# Interface substitutions in a minibinder against a bacterial VOC family protein

## The starting design

The starting design is a helical minibinder of 90 residues that rests against a bacterial VOC family protein.

Target sequence: MRTFNHVGIVTTESKEGAVYNESLSVWLTDYSKSPNRIEFLKFEKGSCLPELVQTNGHIAYTVPCLEKELEGKKVIFGPAVCDEHLTIAFIEEEGIAIEIMELK

Starting binder sequence: GEKELEKKIIKEFVEELGLTKEEEKLLKEAMEKIKNGKLYQKYLKKAVETGDPEDIKAFMEFFLIQYLFSEKFKGKKRLKKLIKEYLRNQ

Computed backbone of the complex, before any changes:
């Protein structure tokens, strides 16, 4: 069962509070500080995230088990183990990017 | 077996990406720290069991993504740039 977590919105504007993620070549705002749980994404050249994510942004959900959720899905990035508590992947559904998050 | 594939993958990354000896050492150290993870073992075992180029590629990509997300490798800009370019071209 998926639980809504945040929406990633692509922007060309510099946003206050954005932090650079060097690995993904993107500036990210903290969705937990957003009343609408928005993560603004400002991509730099050279990002390895899929073109769909870089152009259209994404909707993110938490799931109990990432491996089970990914079965039969069109995985477009990952899985990526971010730390001991978070593993993510991106899939494509309905022509948009969906981020699948496993929090422990 | 598994150790032979791991060594082959590192050698291939060194040759394909034009890595220095220091960068090769960093990849070997990263692999040792990642190999106890469930997903690492899942991808490695499948690649060894099937020998399929697609499964070997999936293992290679999983490892490179894990390297990119490692906080302890901050400041290794050239290596991360090469890995990002490799993944982008897949």
């Amino acid at each position: 069962m998926r639980t809504f977590n945040h929406v990633g919105i692509v922007t060309t504007e510099s946003k206050e509070g954005a932090v650079y993620n060097e690995s993904l070549s993107v500036w990210l705002t903290d969705y937990s500080k957003s009343p609408n749980r928005i993560e603004f994404l400002k991509f730099e050249k050279g990002s390895c995230l899929p073109e769909l994510v870089q152009t259209n942004g994404h909707i993110a959900y938490t799931v109990p088990c990432l491996e089970k959720e990914l079965e039969g899905k069109k995985v477009i990035f990952g899985p990526a183990v971010c730390d001991e508590h978070l593993t993510i992947a991106f899939i494509e559904e309905e022509g948009i990017a969906i981020e699948i998050m496993e929090l422990k | 077996g598994e150790k032979e594939l791991e060594k082959k993958i590192i050698k291939e990354f060194v040759e394909e990406l034009g890595l220095t000896k220091e960068e090769e050492k960093l990849l070997k150290e990263a692999m040792e720290k990642i190999k106890n993870g469930k997903l690492y073992q899942k991808y490695l075992k499948k690649a060894v069991e099937t020998g399929d180029p697609e499964d070997i590629k999936a293992f290679m990509e999983f490892f490179l993504i894990q390297y990119l997300f490692s906080e302890k490798f901050k400041g290794k800009k050239r290596l991360k740039k090469l890995i990002k370019e490799y993944l982008r071209n897949q």

All structures and binding outcomes here are computed predictions, not experimental measurements.

On binder helix 3, L39 and K42 meet target E67, and Y43 lies against target P79. On helix 4, I65 and F69 together cover target L24, F77, A80 and C82, while Q66 hydrogen-bonds to the backbone of target V81 and the backbone of L68 to target S23. On helix 5, K84, L87 and R88 reach target E22, S25 and the G46–C48 loop. Each variant is compared with its parent, the best design up to that point.

## The G46–C48 loop and the periphery

R88K, near the end of binder helix 5, has a neutral predicted effect. Arginine lies along target G46 and S47 and hydrogen-bonds to the G46 backbone, whereas the shorter lysine only grazes the loop. That bond therefore seems to contribute little, and the starting design remains the parent.

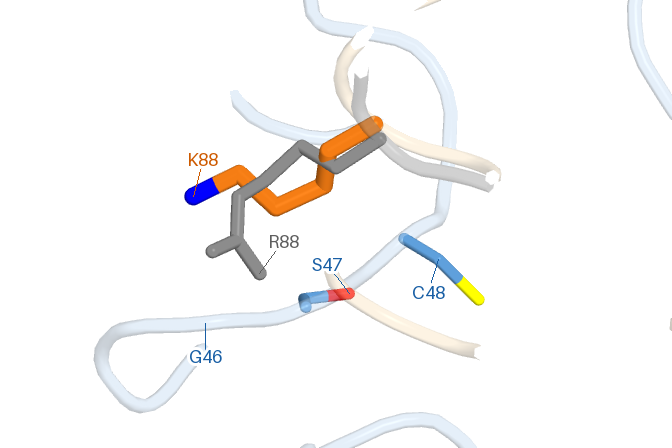
Binder substitution R88K is shown with the old side chain in gray, the new one in orange and target G46, S47 and C48 in blue. Throughout, dashed lines are the polar contacts of just the one model drawn; the text goes by what most predictions agree on, which may be fewer bonds.

For K72E in a binder loop together with Y86W in helix 5, the predicted effect is positive. One substitution reverses a charge and the other enlarges an aromatic ring, but neither position holds a lasting contact with the target before or after, so the contacts do not explain the gain. Both are carried forward.

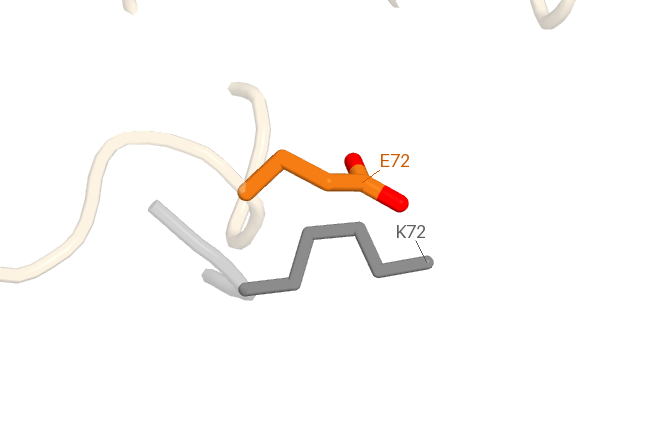
Binder substitution K72E is shown, with no target residue near enough to draw.

## Around target E67, E22 and S23

Combining L39H in helix 3 with K77Y in helix 5 has a negative predicted effect. In the parent, L39 rests on target E67 and P79; histidine hydrogen-bonds to E67 but leaves P79. Y77 settles against target E22, which lysine only brushed, and binder K84 gains a salt bridge to that glutamate. Lost nonpolar packing at position 39 may outweigh these additions, although the substitutions are not separated.

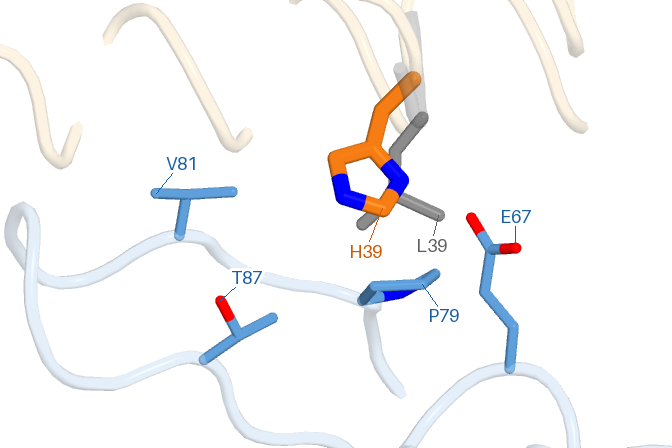
Binder substitution L39H is shown with target E67, P79, V81 and T87.

The predicted effect of L39S, L68H and K84S, spread over helices 3, 4 and 5, is strongly negative. This variant cannot be placed reliably on the target, so its contacts are unknown. Serine is probably too short to reproduce either the packing of L39 or the hydrogen bonds from K84 to target E22 and S25, and histidine brings a polar ring to the position beside target S23.

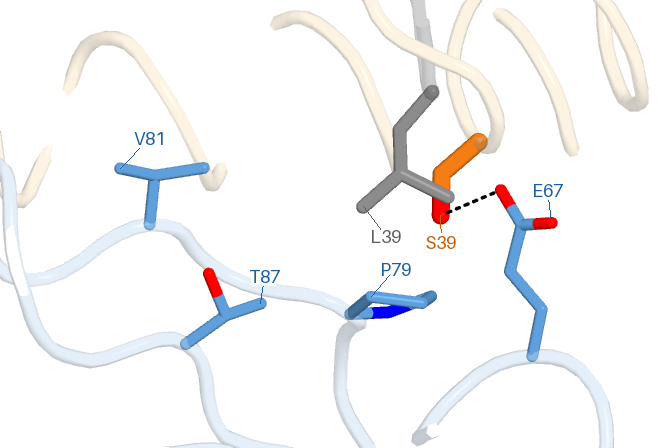
Binder substitution L39S is shown alongside target E67, P79, V81 and T87.

## Helix 4 and the target's A80–C82 strand

Y67T, in binder helix 4, has a positive predicted effect and joins the parent. Neither tyrosine nor the smaller threonine engages the target steadily. Nearby, binder F69 gains contact with target S23, while Q66 gives up a hydrogen bond that the parent makes to the backbone of target P79. The benefit may be indirect, through a small change in how the helix sits.

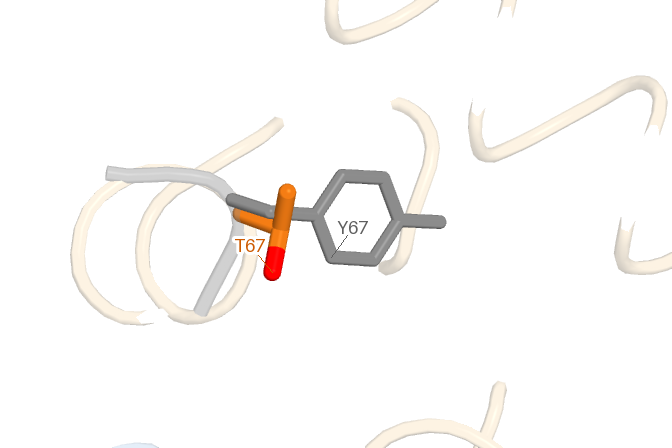
Binder substitution Y67T is shown, with no target residue within drawing range.

With F69W and R88Y, the predicted effect is neutral, and neither is kept. Tryptophan covers the same target residues as phenylalanine (S23, L24, A80 and C82), suggesting that this patch accepts a larger aromatic ring. Y88 stays against target C48 and trades the hydrogen bond to G46 for one to target E51.

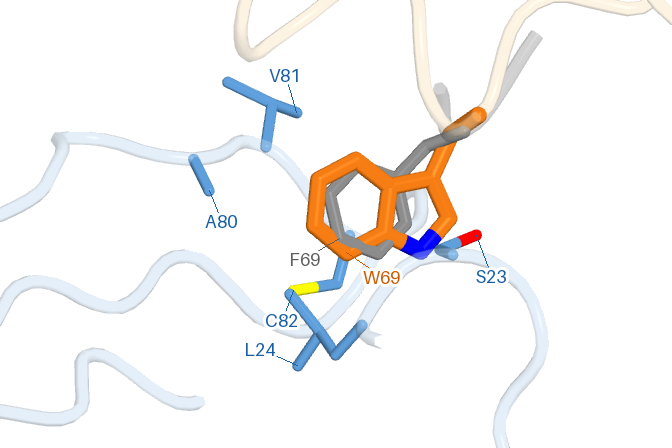
Binder substitution F69W is shown with target S23, L24, A80, V81 and C82.

A variant carrying L39S, F69T and the helix 5 substitution K80R has a strongly negative predicted effect. T69 contacts target V81 but abandons the patch that the ring covered. S39 hydrogen-bonds to target E67 without leucine's packing, and binder K42 loses its salt bridge there. Since R80 preserves lysine's salt bridge to target E22 and adds a hydrogen bond to S23, the lost hydrophobic bulk at positions 39 and 69 is the likelier cause.

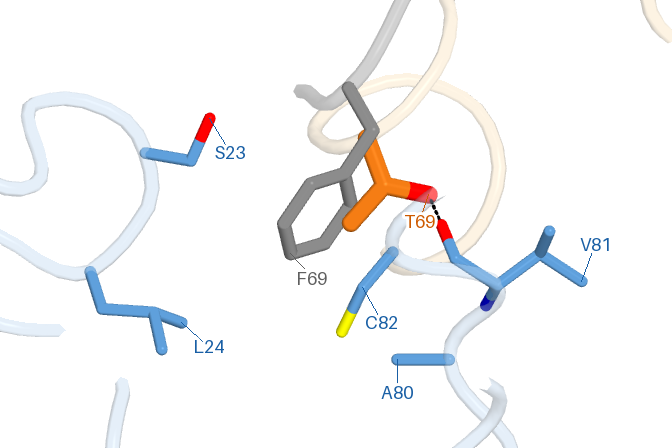
Binder substitution F69T is shown near target S23, L24, A80, V81 and C82.

## Around target S23, S25 and C48

K77I, K84I and L87Y all fall in helix 5, and their predicted effect is strongly negative. I84 still touches target C48 but cannot make lysine's hydrogen bonds to target E22 and S25. Y87 lies against target F77 instead of C48, I77 has no persistent partner, and binder R88 loses its packing against target G46 and S47. The pattern suggests that helix 5 is seated less well.

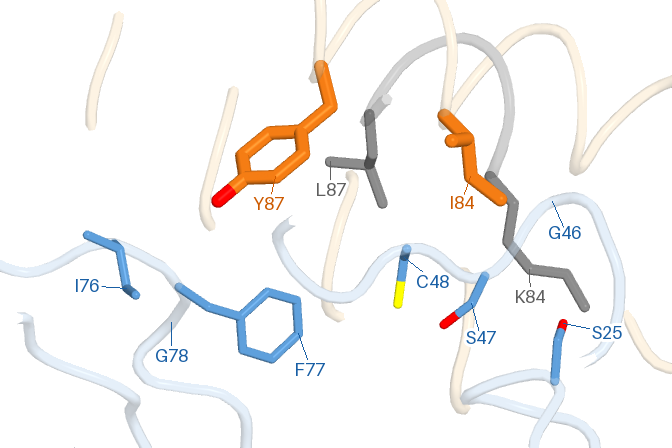
Binder substitutions K84I and L87Y are shown with target S25, G46–C48 and I76–G78.

On its own, L68K in helix 4 has a strongly negative predicted effect, and no dependable bound arrangement emerges. The parent's hydrogen bond from L68 to target S23 uses the binder backbone, which lysine also has, so that contact does not explain the result. Leucine's side chain may help position the helix in a way that a flexible, charged one cannot.

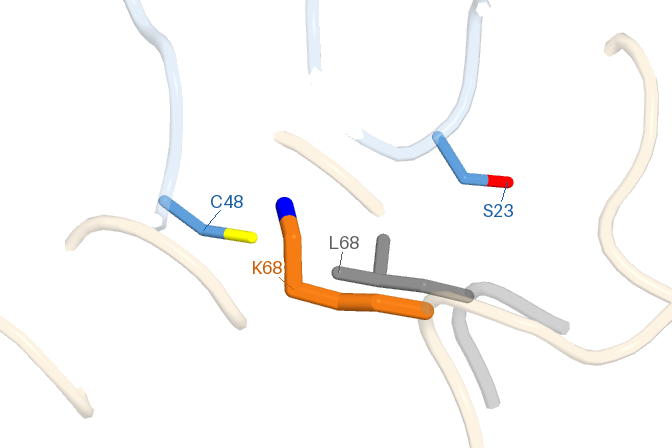
Binder substitution L68K is shown beside target S23 and C48.

## The target's F77–V81 segment

For I65F and Q66D in helix 4, combined with R88A, the predicted effect is strongly negative. The binder's placement becomes too uncertain to assign contacts. Phenylalanine may fit poorly where I65 meets target F77 and A80, and aspartate lacks the amide through which Q66 bonds to the backbone of target V81. Alanine also removes arginine's reach toward target G46, and the contributions cannot be separated.

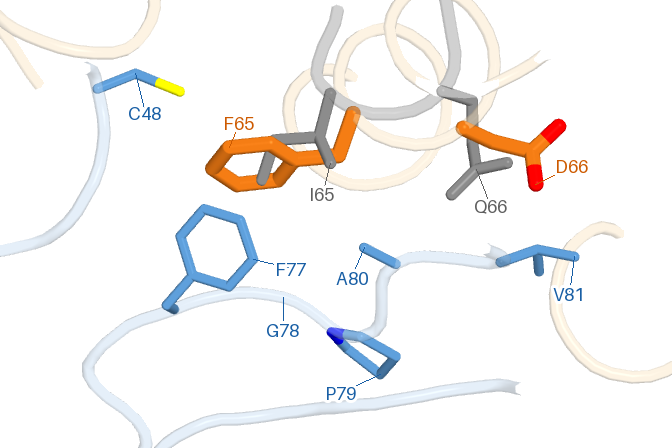
Binder substitutions I65F and Q66D are shown with target C48 and F77–V81.

Q66N, with L79I and R88K in helix 5, has a positive predicted effect, and all three enter the parent. Where glutamine bonded to the backbone of target V81, the shorter asparagine bonds to the backbone at both P79 and V81. Binder F62 now leans on target P79, and K80 gains a hydrogen bond to target S23. Binder position 79 stays clear of steady contact and R88K alone was neutral, so N66 is a plausible but unproven source of the gain.

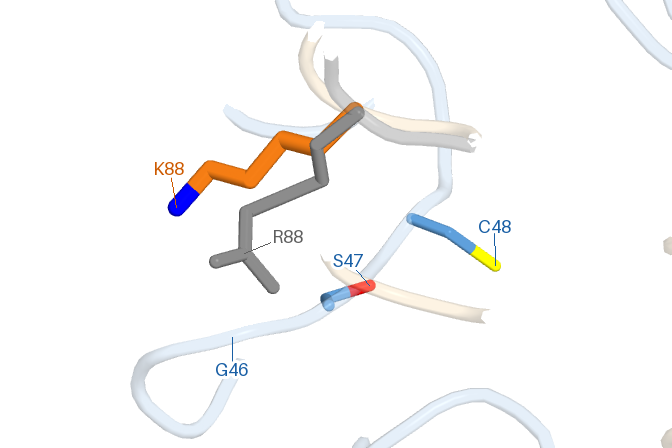
Binder substitution R88K is shown next to target G46, S47 and C48.

Pairing F62W in helix 4 with L87F in helix 5 gives a strongly negative predicted effect. In the parent, F62 touches target P79 and L87 touches target C48; the variant yields no trustworthy complex. Both substitutions add bulk, so crowding at either site is possible.

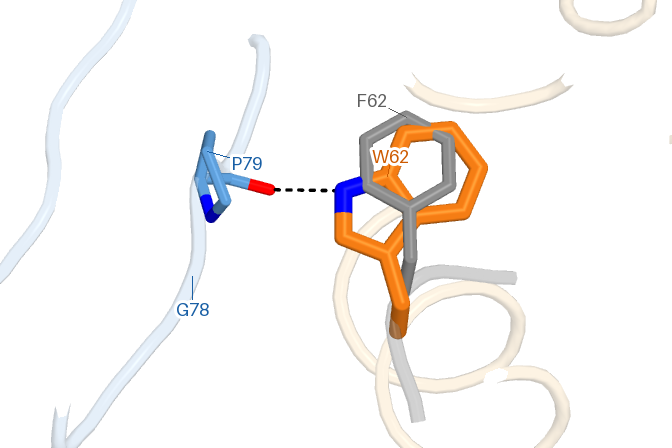
Binder substitution F62W is shown with target G78 and P79.

The predicted effect of K42R, I65Y and N66D is strongly negative. R42 keeps the salt bridge to target E67, and Y65 covers target G78 as well as F77 and A80. D66, however, loses asparagine's backbone hydrogen bonds, while binder L39 and F62 withdraw from target P79 and L87 from target C48. A charged aspartate cannot donate a hydrogen bond to a backbone carbonyl, which could explain both D66 variants, but each also carries an aromatic residue at position 65.

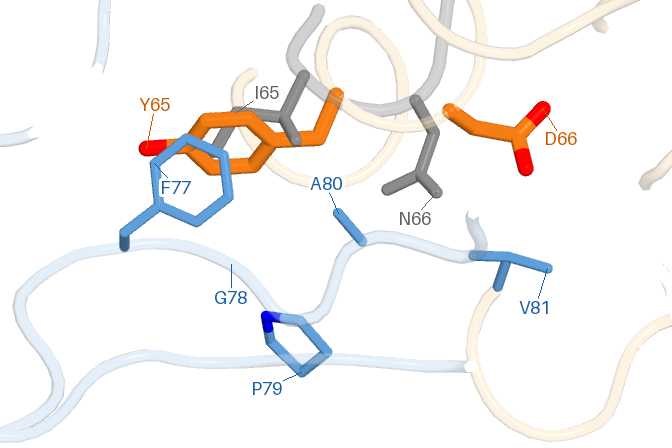
Binder substitutions I65Y and N66D are shown along target F77–V81.

## Contacts with target E67, P79 and S23

L39P alone has a negative predicted effect. Proline retains contact with target P79 but loses leucine's packing against target E67. It also lacks the backbone NH that a helix normally uses, so distortion of helix 3 may add to the cost.

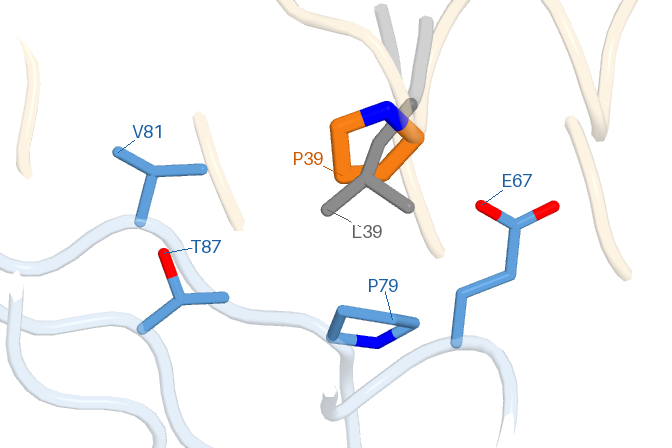
Binder substitution L39P is shown with target E67, P79, V81 and T87.

With L68F, the predicted effect is strongly negative. The ring presses against target S23, and the backbone hydrogen bond to that serine disappears. Binder F69 also loses target C82, and K80 loses its packing and salt bridge with target E22. Taken with L68K, this suggests that position 68 depends on leucine's shape as well as its hydrophobicity.

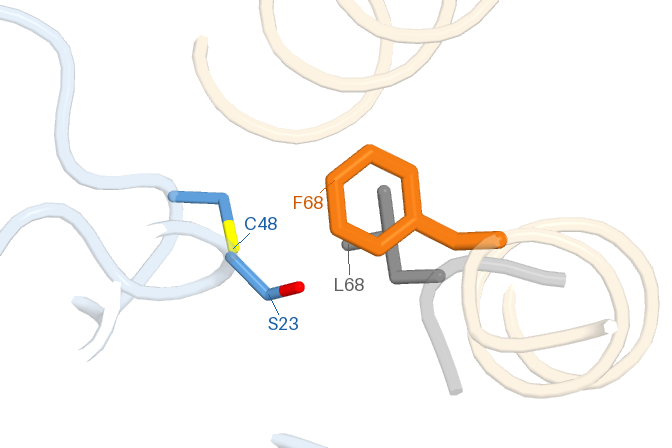
Binder substitution L68F is shown near target S23 and C48.

L39F and F62Y together are neutral in predicted effect, leaving the parent unchanged. F39 maintains the contacts with target E67 and P79 and extends to target L66, while Y62 stays on P79. Binder K38 gains a salt bridge to target E67. Both rings appear to be accommodated, but the added contacts bring no net benefit.

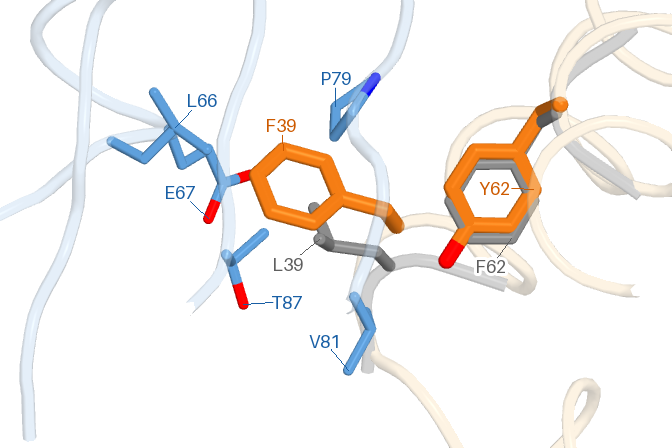
Binder substitutions L39F and F62Y are shown with target L66, E67, P79, V81 and T87.

## The binder's periphery and the end of helix 5

For E16L in helix 1, E49K in helix 3 and K88R, the predicted effect is neutral, and the parent is retained. Binder positions 16 and 49 have no stable target partner in either form. Arginine restores the hydrogen bond to the backbone of target G46 and the packing along G46–C48, again suggesting that these contacts matter little.

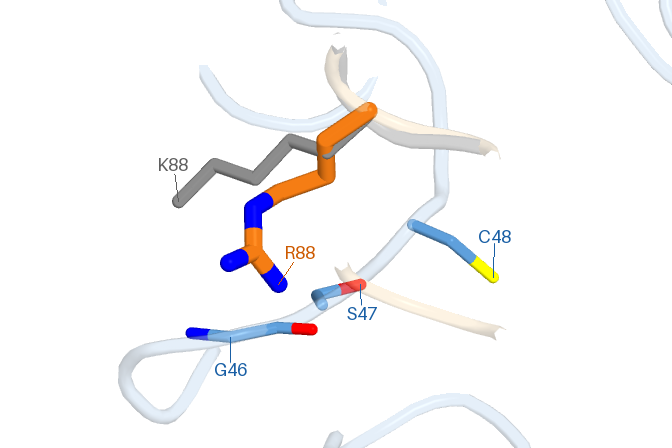
Binder substitution K88R is shown with target G46, S47 and C48.

## The interface as a whole

The best design carries Q66N, Y67T, K72E, L79I, Y86W and R88K. Relative to the start, their combined predicted effect is strongly positive, and the interface is modelled with confidence.

Final binder sequence: GEKELEKKIIKEFVEELGLTKEEEKLLKEAMEKIKNGKLYQKYLKKAVETGDPEDIKAFMEFFLINTLFSEEFKGKKRIKKLIKEWLKNQ

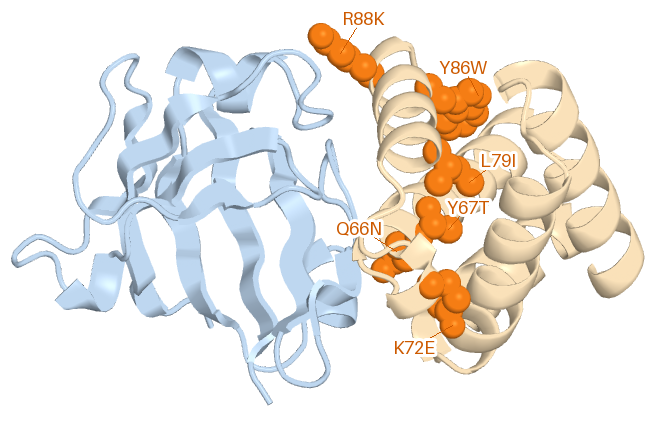
The whole final complex is shown with the target in pale blue, the binder in pale orange and side chains that differ from the start as orange spheres.

The predictions favor a binder whose helix 4 covers the target's nonpolar patch and hydrogen-bonds to the backbone beside it. That means an aromatic ring at binder position 69, leucine at 68, isoleucine at 65 and a neutral amide at 66, with asparagine in the best design. Around target P79 and E67, they favor leucine or phenylalanine at 39 and phenylalanine or tyrosine at 62, supported by binder Y43 and a positive charge at 42. On helix 5, binder K80 and K84 pair with target E22 and nearby serines, while L87 covers target C48. Position 88 accepts arginine, lysine or tyrosine, and gains can also come from positions without steady target contact, as with T67.

The clearest choices to avoid are lysine or phenylalanine at binder position 68 and proline at 39, each tested alone. On the less direct evidence of combined substitutions, the predictions also disfavor polar residues at 39 and 69, aspartate at 66, aromatic rings at 65 and 87, tryptophan at 62 and loss of the lysine at 84.